The target is a nucleotidyltransferase from Hyphomicrobiales, possibly a single domain of the full protein, and the binder is an antibody Fv.

Target sequence: MIDREEIILSLRRLQPRLRERGISRLAIFGSRARGNPRPDSDLDVLVDIKPETKFSLIDLVGISHIIGDELGLSANMFMRRSLEPGLANTIRPEIIEVFND

Starting design: VH: EVKLEESGGGLVQPGGSMKLSCVASGITERILLMSWVRQSPEKGLEWVAEIDTSSKIKATHYAASVKGRFTISRDDSKSSVYLQMNNLRPEDTGIYYCTTVYYGGEGMNYWGQGTSLTVSS VL: DIVLTQSPASLAVSLGQRATISCRASESVSERMMTYMNWFQQRPGQPPKLLIYAASDLASGVPARFSGSGSGTDFSLNIHPMEEDDTAMYFCQQWNQHSSTFGGGTKLEIK

Predicted structure:
């Protein structure tokens, strides 16, 4: 089972590809960020989009496939600009920033 | 720029099995997902199942009405997706379309012509 | 599951006039909920064709006389001016990356 540190390193290696696709910031949260995942747990990923970039839900699906292929995990994608305030408050203590512009 | 061709439909008795096929041709590298959507007079359009086609993970999702009875799969060497349907019921009757989520076309913008399934005594 | 209710079920519109079809969702459909509202056209004997995605964006090759609007739970498809080739069934759809639901459809024809 890939551990949290391996996940972070792999996502950092993807940074150039993800930035080319319009991602300016990437963080993880959920059980894999907390360090208590089940083997089949998904990876919860939080992203910010570059200013003035047209970015759609289809683009987000494409990002999830890039991340999933690198890590061997299904990625659940979330946009920071679209988070419900309740969820944002719940995940704040466990967010791990992977890269930031 | 993408063509989808379904096959495998027909008449089957309740409790029977059927396997549908969908072959994609054209510029297939931009296809992110492939899905099955069915249509009947009673229920209209109903999403059935989908599979990631541009991902090694091959994640699948199913409508509650078919989960446990239907299995979606793919064969990349043939640019094909399959729907194995077991324990068929009369309410599964309809036209089954293969459709894509296509990058650059912003969603389900390619559909096959459909293949007809009739589940009847 | 998000239930989509379309109205009217049937609509007849004179050539050159405006047709308006409504779709109401049982729950909010938005980027915040990670879901799209789309519109499809289905002509007799043909598969559905994507017209509008993300509530208001035209799909490739769709004429500008089609437009989509709305947010939250209330969405509309407008066709203006109405042309003979627009006789078809129209469906709304929500898609949330993993599944989708469709409205019951609206039959549109020339008056």
């Amino acid at each position: 089972m890939i551990d949290r540190e391996e996940i972070i390193l792999s996502l950092r290696r993807l940074q150039p590809r993800l930035r080319e696709r319009g991602i300016s910031r990437l963080a993880i949260f959920g059980s894999r960020a907390r360090g208590n995942p089940r083997p089949d747990s998904d990876l919860d990923v939080l992203v910010d989009i570059k200013p003035e970039t047209k970015f759609s839900l289809i683009d987000l699906v494409g990002i999830s496939h890039i991340i999933g292929d690198e890590l061997g995990l299904s990625a659940n994608m979330f946009m920071r600009r679209s988070l419900e305030p309740g969820l944002a408050n719940t995940i704040r203590p466990e967010i791990i920033e992977v890269f930031n512009d | 720029e993408v063509k989808l061709e379904e096959s495998g439909g027909g008449l089957v008795q309740p409790g029977g099995s059927m396997k549908l096929s969908c072959v994609a041709s054209g510029i297939t590298e931009r296809i992110l997902l492939m899905s099955w959507v069915r249509q009947s007079p009673e229920k209209g359009l109903e999403w059935v199942a989908e599979i990631d086609t541009s991902s090694k993970i091959k994640a699948t999702h199913y409508a509650a009405s078919v989960k446990g009875r239907f299995t979606i799969s793919r064969d990349d060497s043939k640019s094909s997706v399959y729907l194995q349907m077991n324990n068929l019921r009369p309410e599964d009757t309809g036209i089954y379309y293969c459709t894509t989520v296509y990058y650059g076309g912003e969603g389900m913008n390619y559909w096959g012509q459909g293949t007809s399934l009739t589940v009847s005594s | 599951d998000i239930v989509l209710t379309q109205s009217p079920a049937s609509l007849a519109v004179s050539l050159g006039q405006r047709a308006t079809i409504s779709c109401r969702a049982s729950e909010s459909v938005s980027e915040r909920m990670m879901t799209y509202m789309n519109w499809f056209q289905q002509r007799p004997g043909q598969p559905p064709k994507l017209l509008i995605y993300a509530a208001s964006d035209l799909a490739s090759g769709v004429p500008a006389r089609f437009s989509g609007s709305g947010s939250g739970t209330d969405f509309s498809l407008n066709i203006h001016p109405m042309e003979e080739d627009d006789t078809a069934m129209y469906f709304c759809q929500q898609w949330n990356q993993h599944s989708s639901t469709f409205g019951g459809g609206t039959k549109l024809e020339i008056k």

The site centers on a helix carrying L57, I58, D59, V61, H65 and D69. It extends to the loop around G72, a strand bearing M79 and the loop from R81 to E84. Binder residues are marked HC for the heavy chain or LC for the light chain, and unmarked residues are the target's. Numbering runs sequentially along each chain and follows no antibody scheme.

In the starting design, CDR-H2 lies against H65, D69 and G72, while CDR-L3 covers the nonpolar patch of L57, I58 and V61. CDR-L1 reaches from L57 across to R81 and E84. Each design makes one edit to the reference, the best design so far, and is compared with it. All structures and outcomes here are model predictions, and none has been measured.

## Design 1: HC S54T

HC S54T, in CDR-H2, ranks lower than the starting design. The serine hydrogen-bonds to H65, whereas the threonine version cannot be placed on the target with confidence. Threonine keeps the hydroxyl, so its extra methyl may be hard to accommodate, though there are no reliable contacts to check this against.

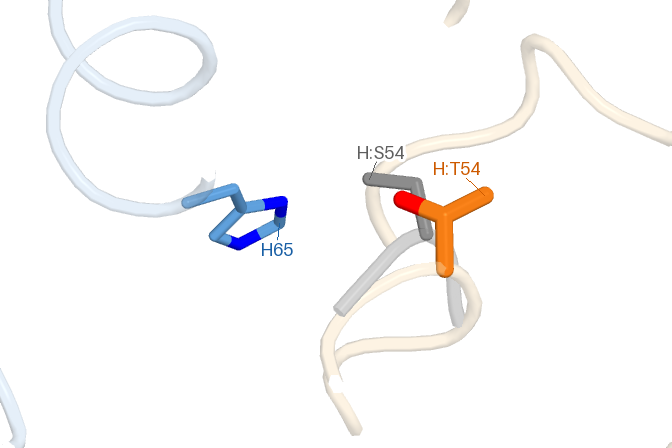
HC S54T beside H65, with the old side chain in gray, the new one in orange and the target in blue. Dashes in these pictures mark polar contacts in a single prediction; the text follows the consensus of the predictions, so the two can differ.

## Design 2: LC W95F

With LC W95F in CDR-L3, predicted binding is far weaker. The tryptophan rests on L57, I58 and V61, and the phenylalanine design has no dependable binding arrangement. A likely reading is that the smaller ring covers too little of this nonpolar patch to anchor the antibody.

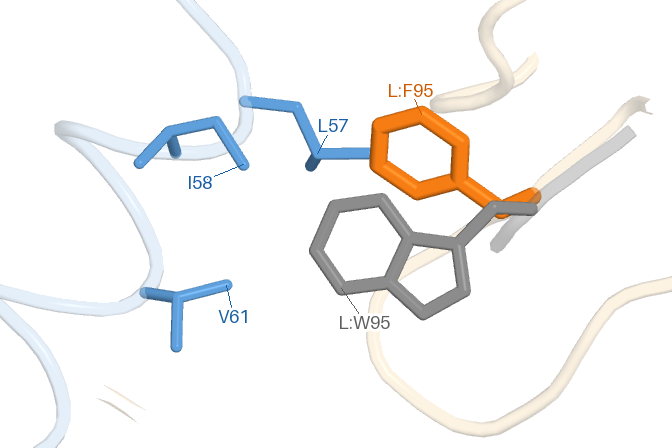
LC W95F with L57, I58 and V61.

## Design 3: HC Y103Q

HC Y103Q, in CDR-H3, sends computed binding up. The tyrosine only grazes I58 and D59, but the glutamine hydrogen-bonds to D59. A flexible amide plausibly reaches that carboxylate more easily than a rigid ring does. Across the interface, LC R32 takes over from LC E31 in packing against S82. This design becomes the reference.

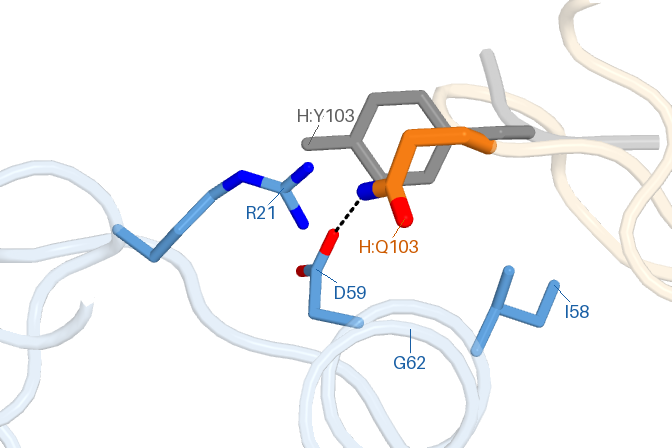
HC Y103Q among R21, I58, D59 and G62.

## Design 4: LC Y36K

Predicted binding weakens with LC Y36K in CDR-L1. The tyrosine lies against S56 and L57 and hydrogen-bonds to the L57 backbone. Lysine keeps only the packing on L57, and LC Q97 loses touch with that leucine. The ring and hydroxyl together appear to suit this spot better than a flexible, charged chain.

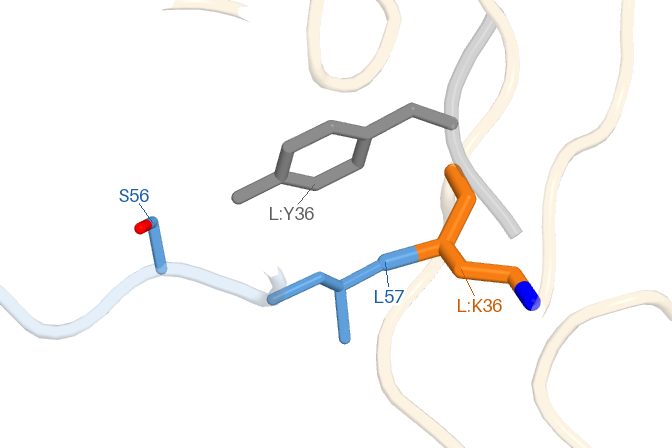
LC Y36K next to S56 and L57.

## Design 5: LC E31Q

LC E31Q, in CDR-L1, leaves computed binding about level. The glutamate packs against M79, forms a salt bridge with R81 and hydrogen-bonds to S82, while the neutral glutamine merely brushes E84. Some contacts fade elsewhere too, but LC M33 now meets F78, and LC M34 meets S56 and L60. This new packing may offset the losses. The reference is unchanged.

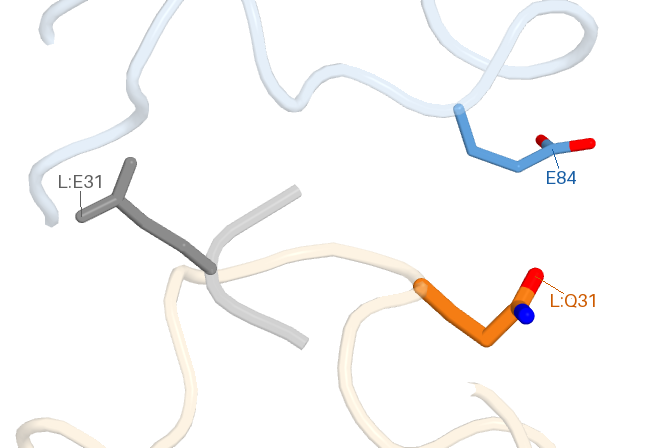
LC E31Q near E84, with the old binder laid onto the new pose.

## Design 6: HC L32I

The CDR-H1 edit HC L32I ranks lower. Leucine lies over V61 and G62, and isoleucine retains only V61. HC L33 gains contact with V61, while LC Q97 parts from L57. Glycine leaves the helix surface open, and isoleucine, which branches closer to its own backbone, probably fills that space less well.

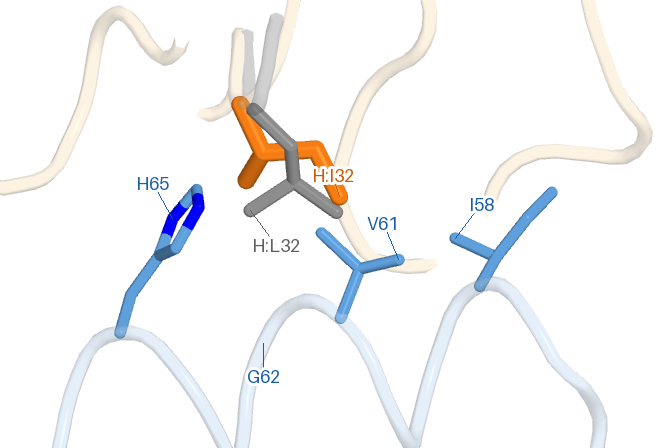
HC L32I with I58, V61, G62 and H65.

## Design 7: LC E31F

Computed binding goes down with LC E31F. Phenylalanine gives up the glutamate's interactions with M79, R81 and S82 for a glancing touch on S82. LC M34 picks up L60 and M79, and LC Q97 trades packing on L57 for a hydrogen bond to the M77 backbone. These gains apparently fall short of making up for a nonpolar ring at a polar site.

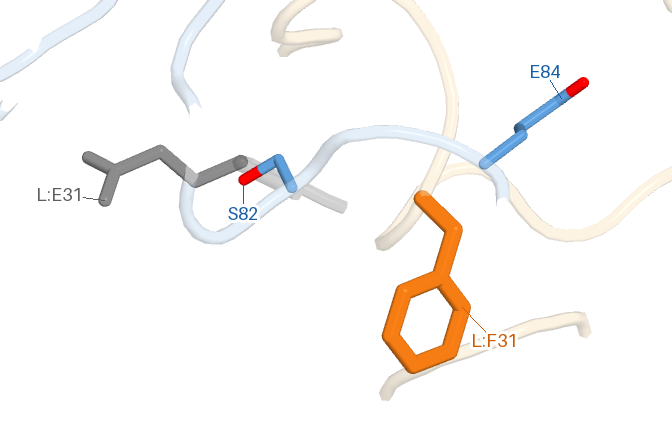
LC E31F near S82 and E84, with the old binder laid onto the new pose.

## Design 8: HC D52Y

For HC D52Y in CDR-H2, predicted binding is weaker. Aspartate both packs against H65 and hydrogen-bonds to it, whereas tyrosine only packs. The hydrogen bond from HC S55 to D69 also disappears, suggesting that the large ring unsettles the loop's fit against the helix.

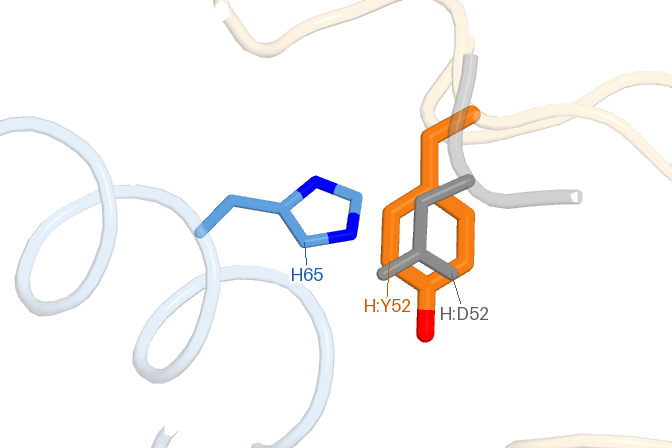
HC D52Y beside H65.

## Design 9: HC I57Y

HC I57Y, further along CDR-H2, lowers computed binding. Isoleucine sits across G68, G72 and L73. Tyrosine touches only G72, although it adds a hydrogen bond to that residue's backbone. The bonds from HC D52 to H65 and from HC S55 to D69 are lost, so the ring may gain its new bond at the expense of the wider loop.

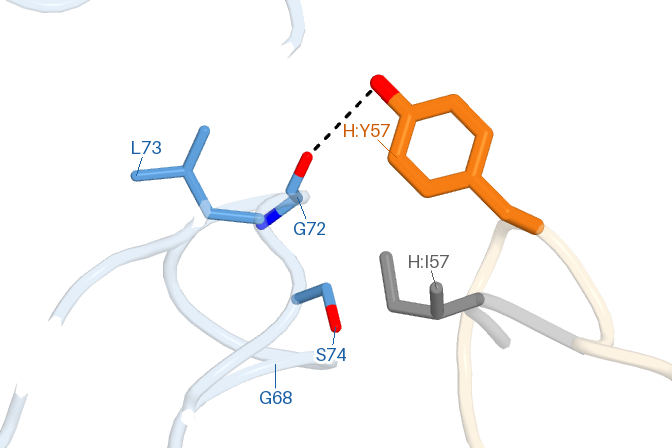
HC I57Y with G68, G72, L73 and S74.

## Design 10: LC Y53S

The framework edit LC Y53S ranks about the same as the reference. The tyrosine makes only marginal contact with the target's K54, and serine makes no lasting contact at all. There seems to be little to lose at this edge of the interface, and the edit is not carried forward.

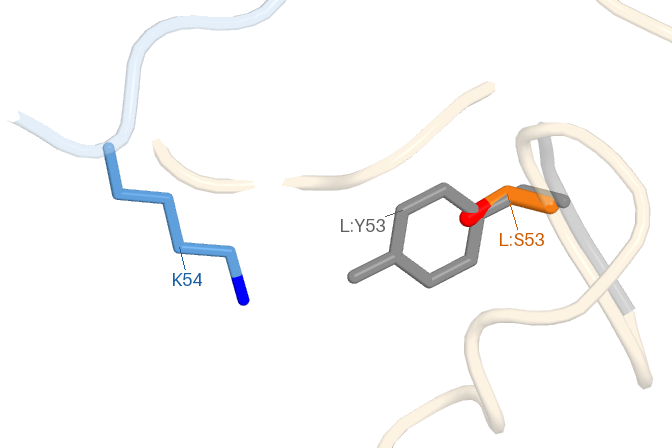
LC Y53S near the target's K54.

## Design 11: HC S54Q

With HC S54Q, the design ranks lower. The serine's hydrogen bond to H65 gives way to faint contact with H65 and D69. LC R32 also leaves S82, and LC Q97 leaves L57. Glutamine can form hydrogen bonds, but it is probably too long to make one this close to the helix.

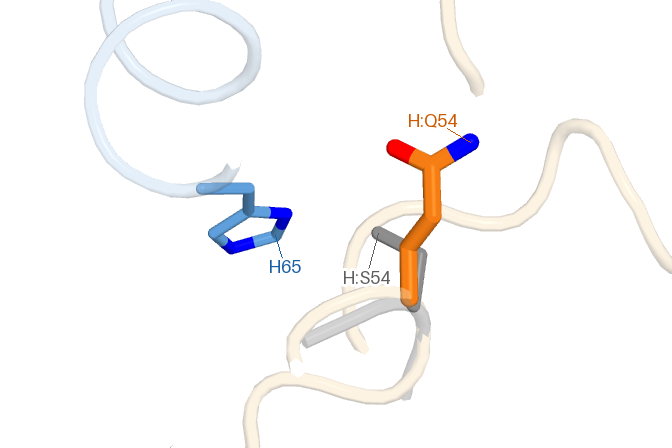
HC S54Q beside H65.

## Design 12: HC D52S

HC D52S makes predicted binding stronger. Serine keeps the hydrogen bond to H65, though not the aspartate's packing. Its neighbors rearrange: HC S54 now packs on H65 and hydrogen-bonds to D69 instead, HC S55 comes off H65, and HC L33 meets V61.

A small, neutral side chain may let the loop settle while removing a negative charge near D69. Neutrality alone seems insufficient, since tyrosine ranks lower here. This design, which also carries HC Y103Q, is the new reference.

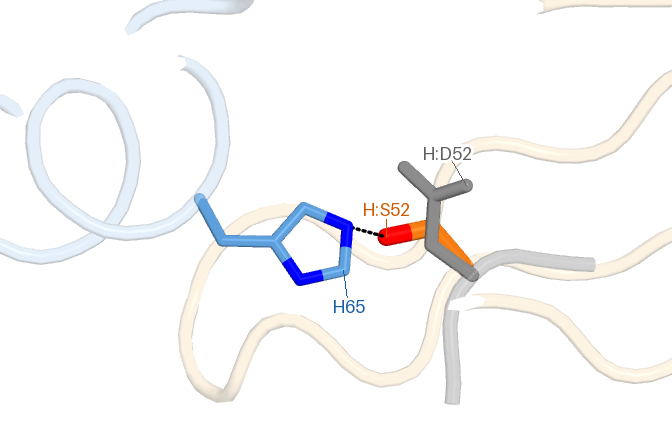
HC D52S beside H65.

## Design 13: HC L33Y

Computed binding drops sharply with HC L33Y in CDR-H1. Tyrosine packs against V61 just as leucine does, and HC L32 and HC K56 even gain contacts with I58 and G72, respectively. The contacts do not explain the drop. Crowding within the antibody is one untested possibility.

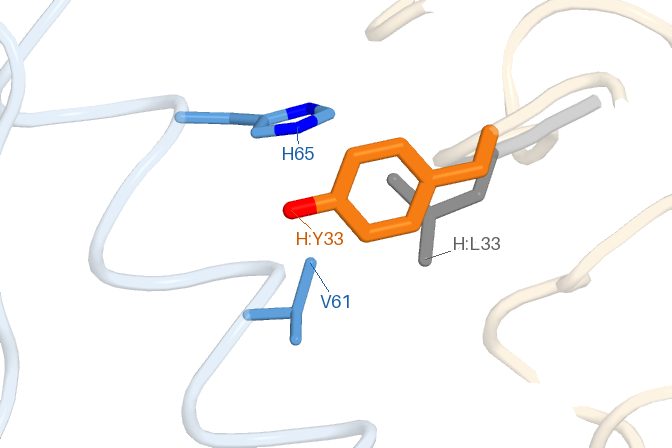
HC L33Y with V61 and H65.

## Design 14: HC S55A

After HC S55A in CDR-H2, predicted binding is essentially unchanged. Serine hydrogen-bonds to D69 through both its backbone and its side chain, and alanine preserves the backbone bond. The hydroxyl therefore looks dispensable in this reference, perhaps because HC S54 also engages D69. The reference keeps its serine.

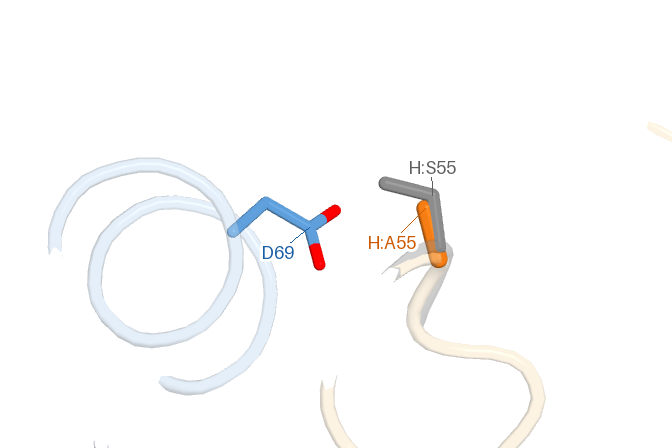
HC S55A beside D69.

## Design 15: LC R32M

LC R32M, in CDR-L1, holds computed binding roughly steady. Arginine hydrogen-bonds to the L83 backbone and lies against E84. Methionine loses that bond but packs on both S82 and E84, while LC E31 loses its hydrogen bond to S82. Packing by a long side chain may be enough here, even without a positive charge. The edit is not retained.

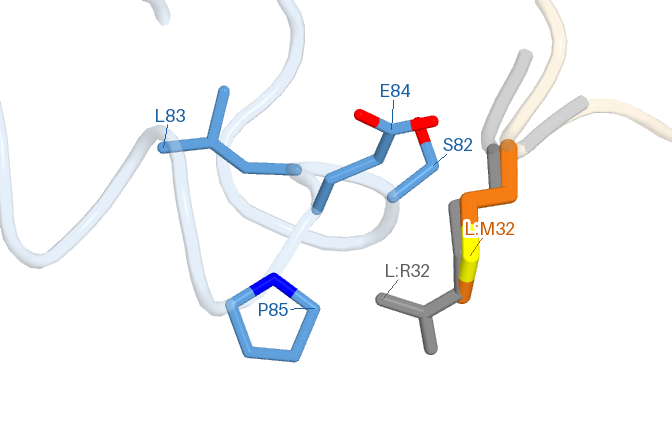
LC R32M along S82, L83, E84 and P85.

## Design 16: HC S54A

Predicted binding is much weaker with HC S54A. In this reference the serine packs against H65 and hydrogen-bonds to D69, and alanine scarcely reaches either. HC S55 moves onto H65 but loses its backbone bond to D69. HC K56 loses its bond to the D69 backbone, and HC I57 comes away from S74. These spreading losses suggest that the hydroxyl helps position the whole loop.

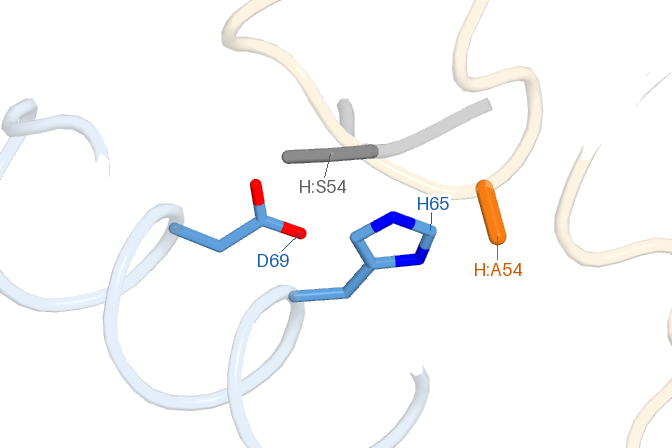
HC S54A with H65 and D69.

## Design 17: LC E31Q

LC E31Q, now made on the reference that includes HC D52S, ranks lower. Glutamine again gives up the M79 packing, the R81 salt bridge and the S82 hydrogen bond, and only skims S82. LC M34 reaches M79 and the HC L32 backbone bonds to H65, but the packing on F78 and L60 gained in design 5 does not appear. The cost of removing this charge seems to depend on what the rest of the interface can recover.

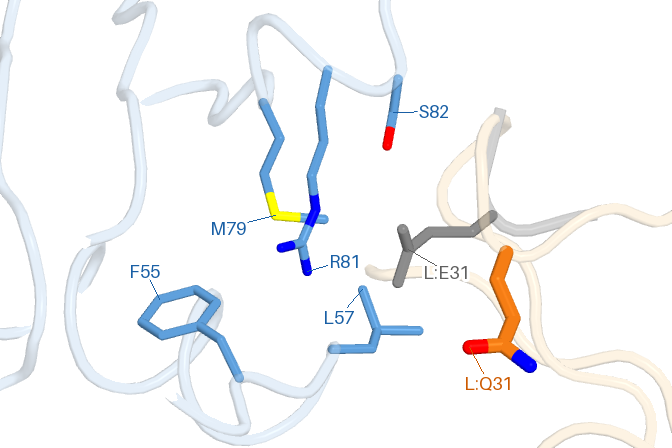
LC E31Q with F55, L57, M79, R81 and S82.

## The overall reference

The best design is design 12, which carries HC Y103Q and HC D52S. It ranks far higher than the starting design, and its predicted interface is moderately confident. In this complex, HC Q103 hydrogen-bonds to R21 as well as D59.

Final design: VH: EVKLEESGGGLVQPGGSMKLSCVASGITERILLMSWVRQSPEKGLEWVAEISTSSKIKATHYAASVKGRFTISRDDSKSSVYLQMNNLRPEDTGIYYCTTVYQGGEGMNYWGQGTSLTVSS VL: DIVLTQSPASLAVSLGQRATISCRASESVSERMMTYMNWFQQRPGQPPKLLIYAASDLASGVPARFSGSGSGTDFSLNIHPMEEDDTAMYFCQQWNQHSSTFGGGTKLEIK

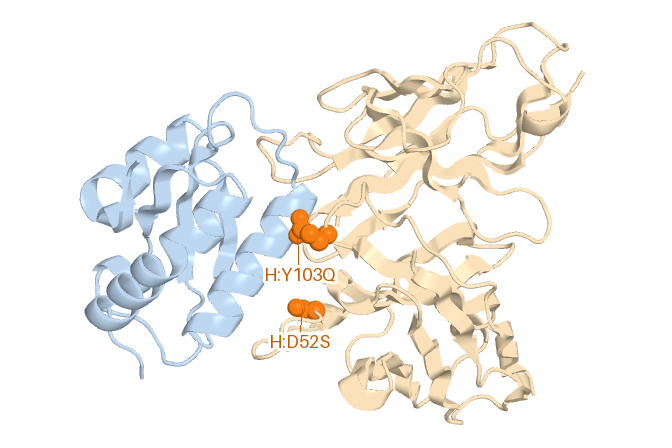
The whole final complex, with the target in pale blue, the binder in pale orange and the side chains that differ from the start as orange spheres.

## What the target wants

On the nonpolar patch of L57, I58 and V61, the predictions favor the broad ring of LC W95, with LC Y36 adding packing and a backbone hydrogen bond at L57. Near V61 they prefer leucine to isoleucine at HC 32 and to tyrosine at HC 33. Beside D59 and R21, they favor a flexible amide at HC 103.

Around H65 and D69, the predictions call for small hydrogen-bonding side chains, with serine at both HC 52 and HC 54. HC 54 is especially demanding, as threonine, glutamine and alanine all rank lower. Isoleucine at HC 57 suits the surface around G68 and G72. Facing R81, glutamate remains the safest choice at LC 31, where neutral replacements at best draw level.

HC 55, LC 32 and LC 53 each tolerate the one replacement tried. The changes the predictions argue against are bulky rings at HC 33, HC 52, HC 57 or LC 31, a smaller ring at LC 95, lysine at LC 36 and, in CDR-H2 above all, removal of the HC S54 hydroxyl.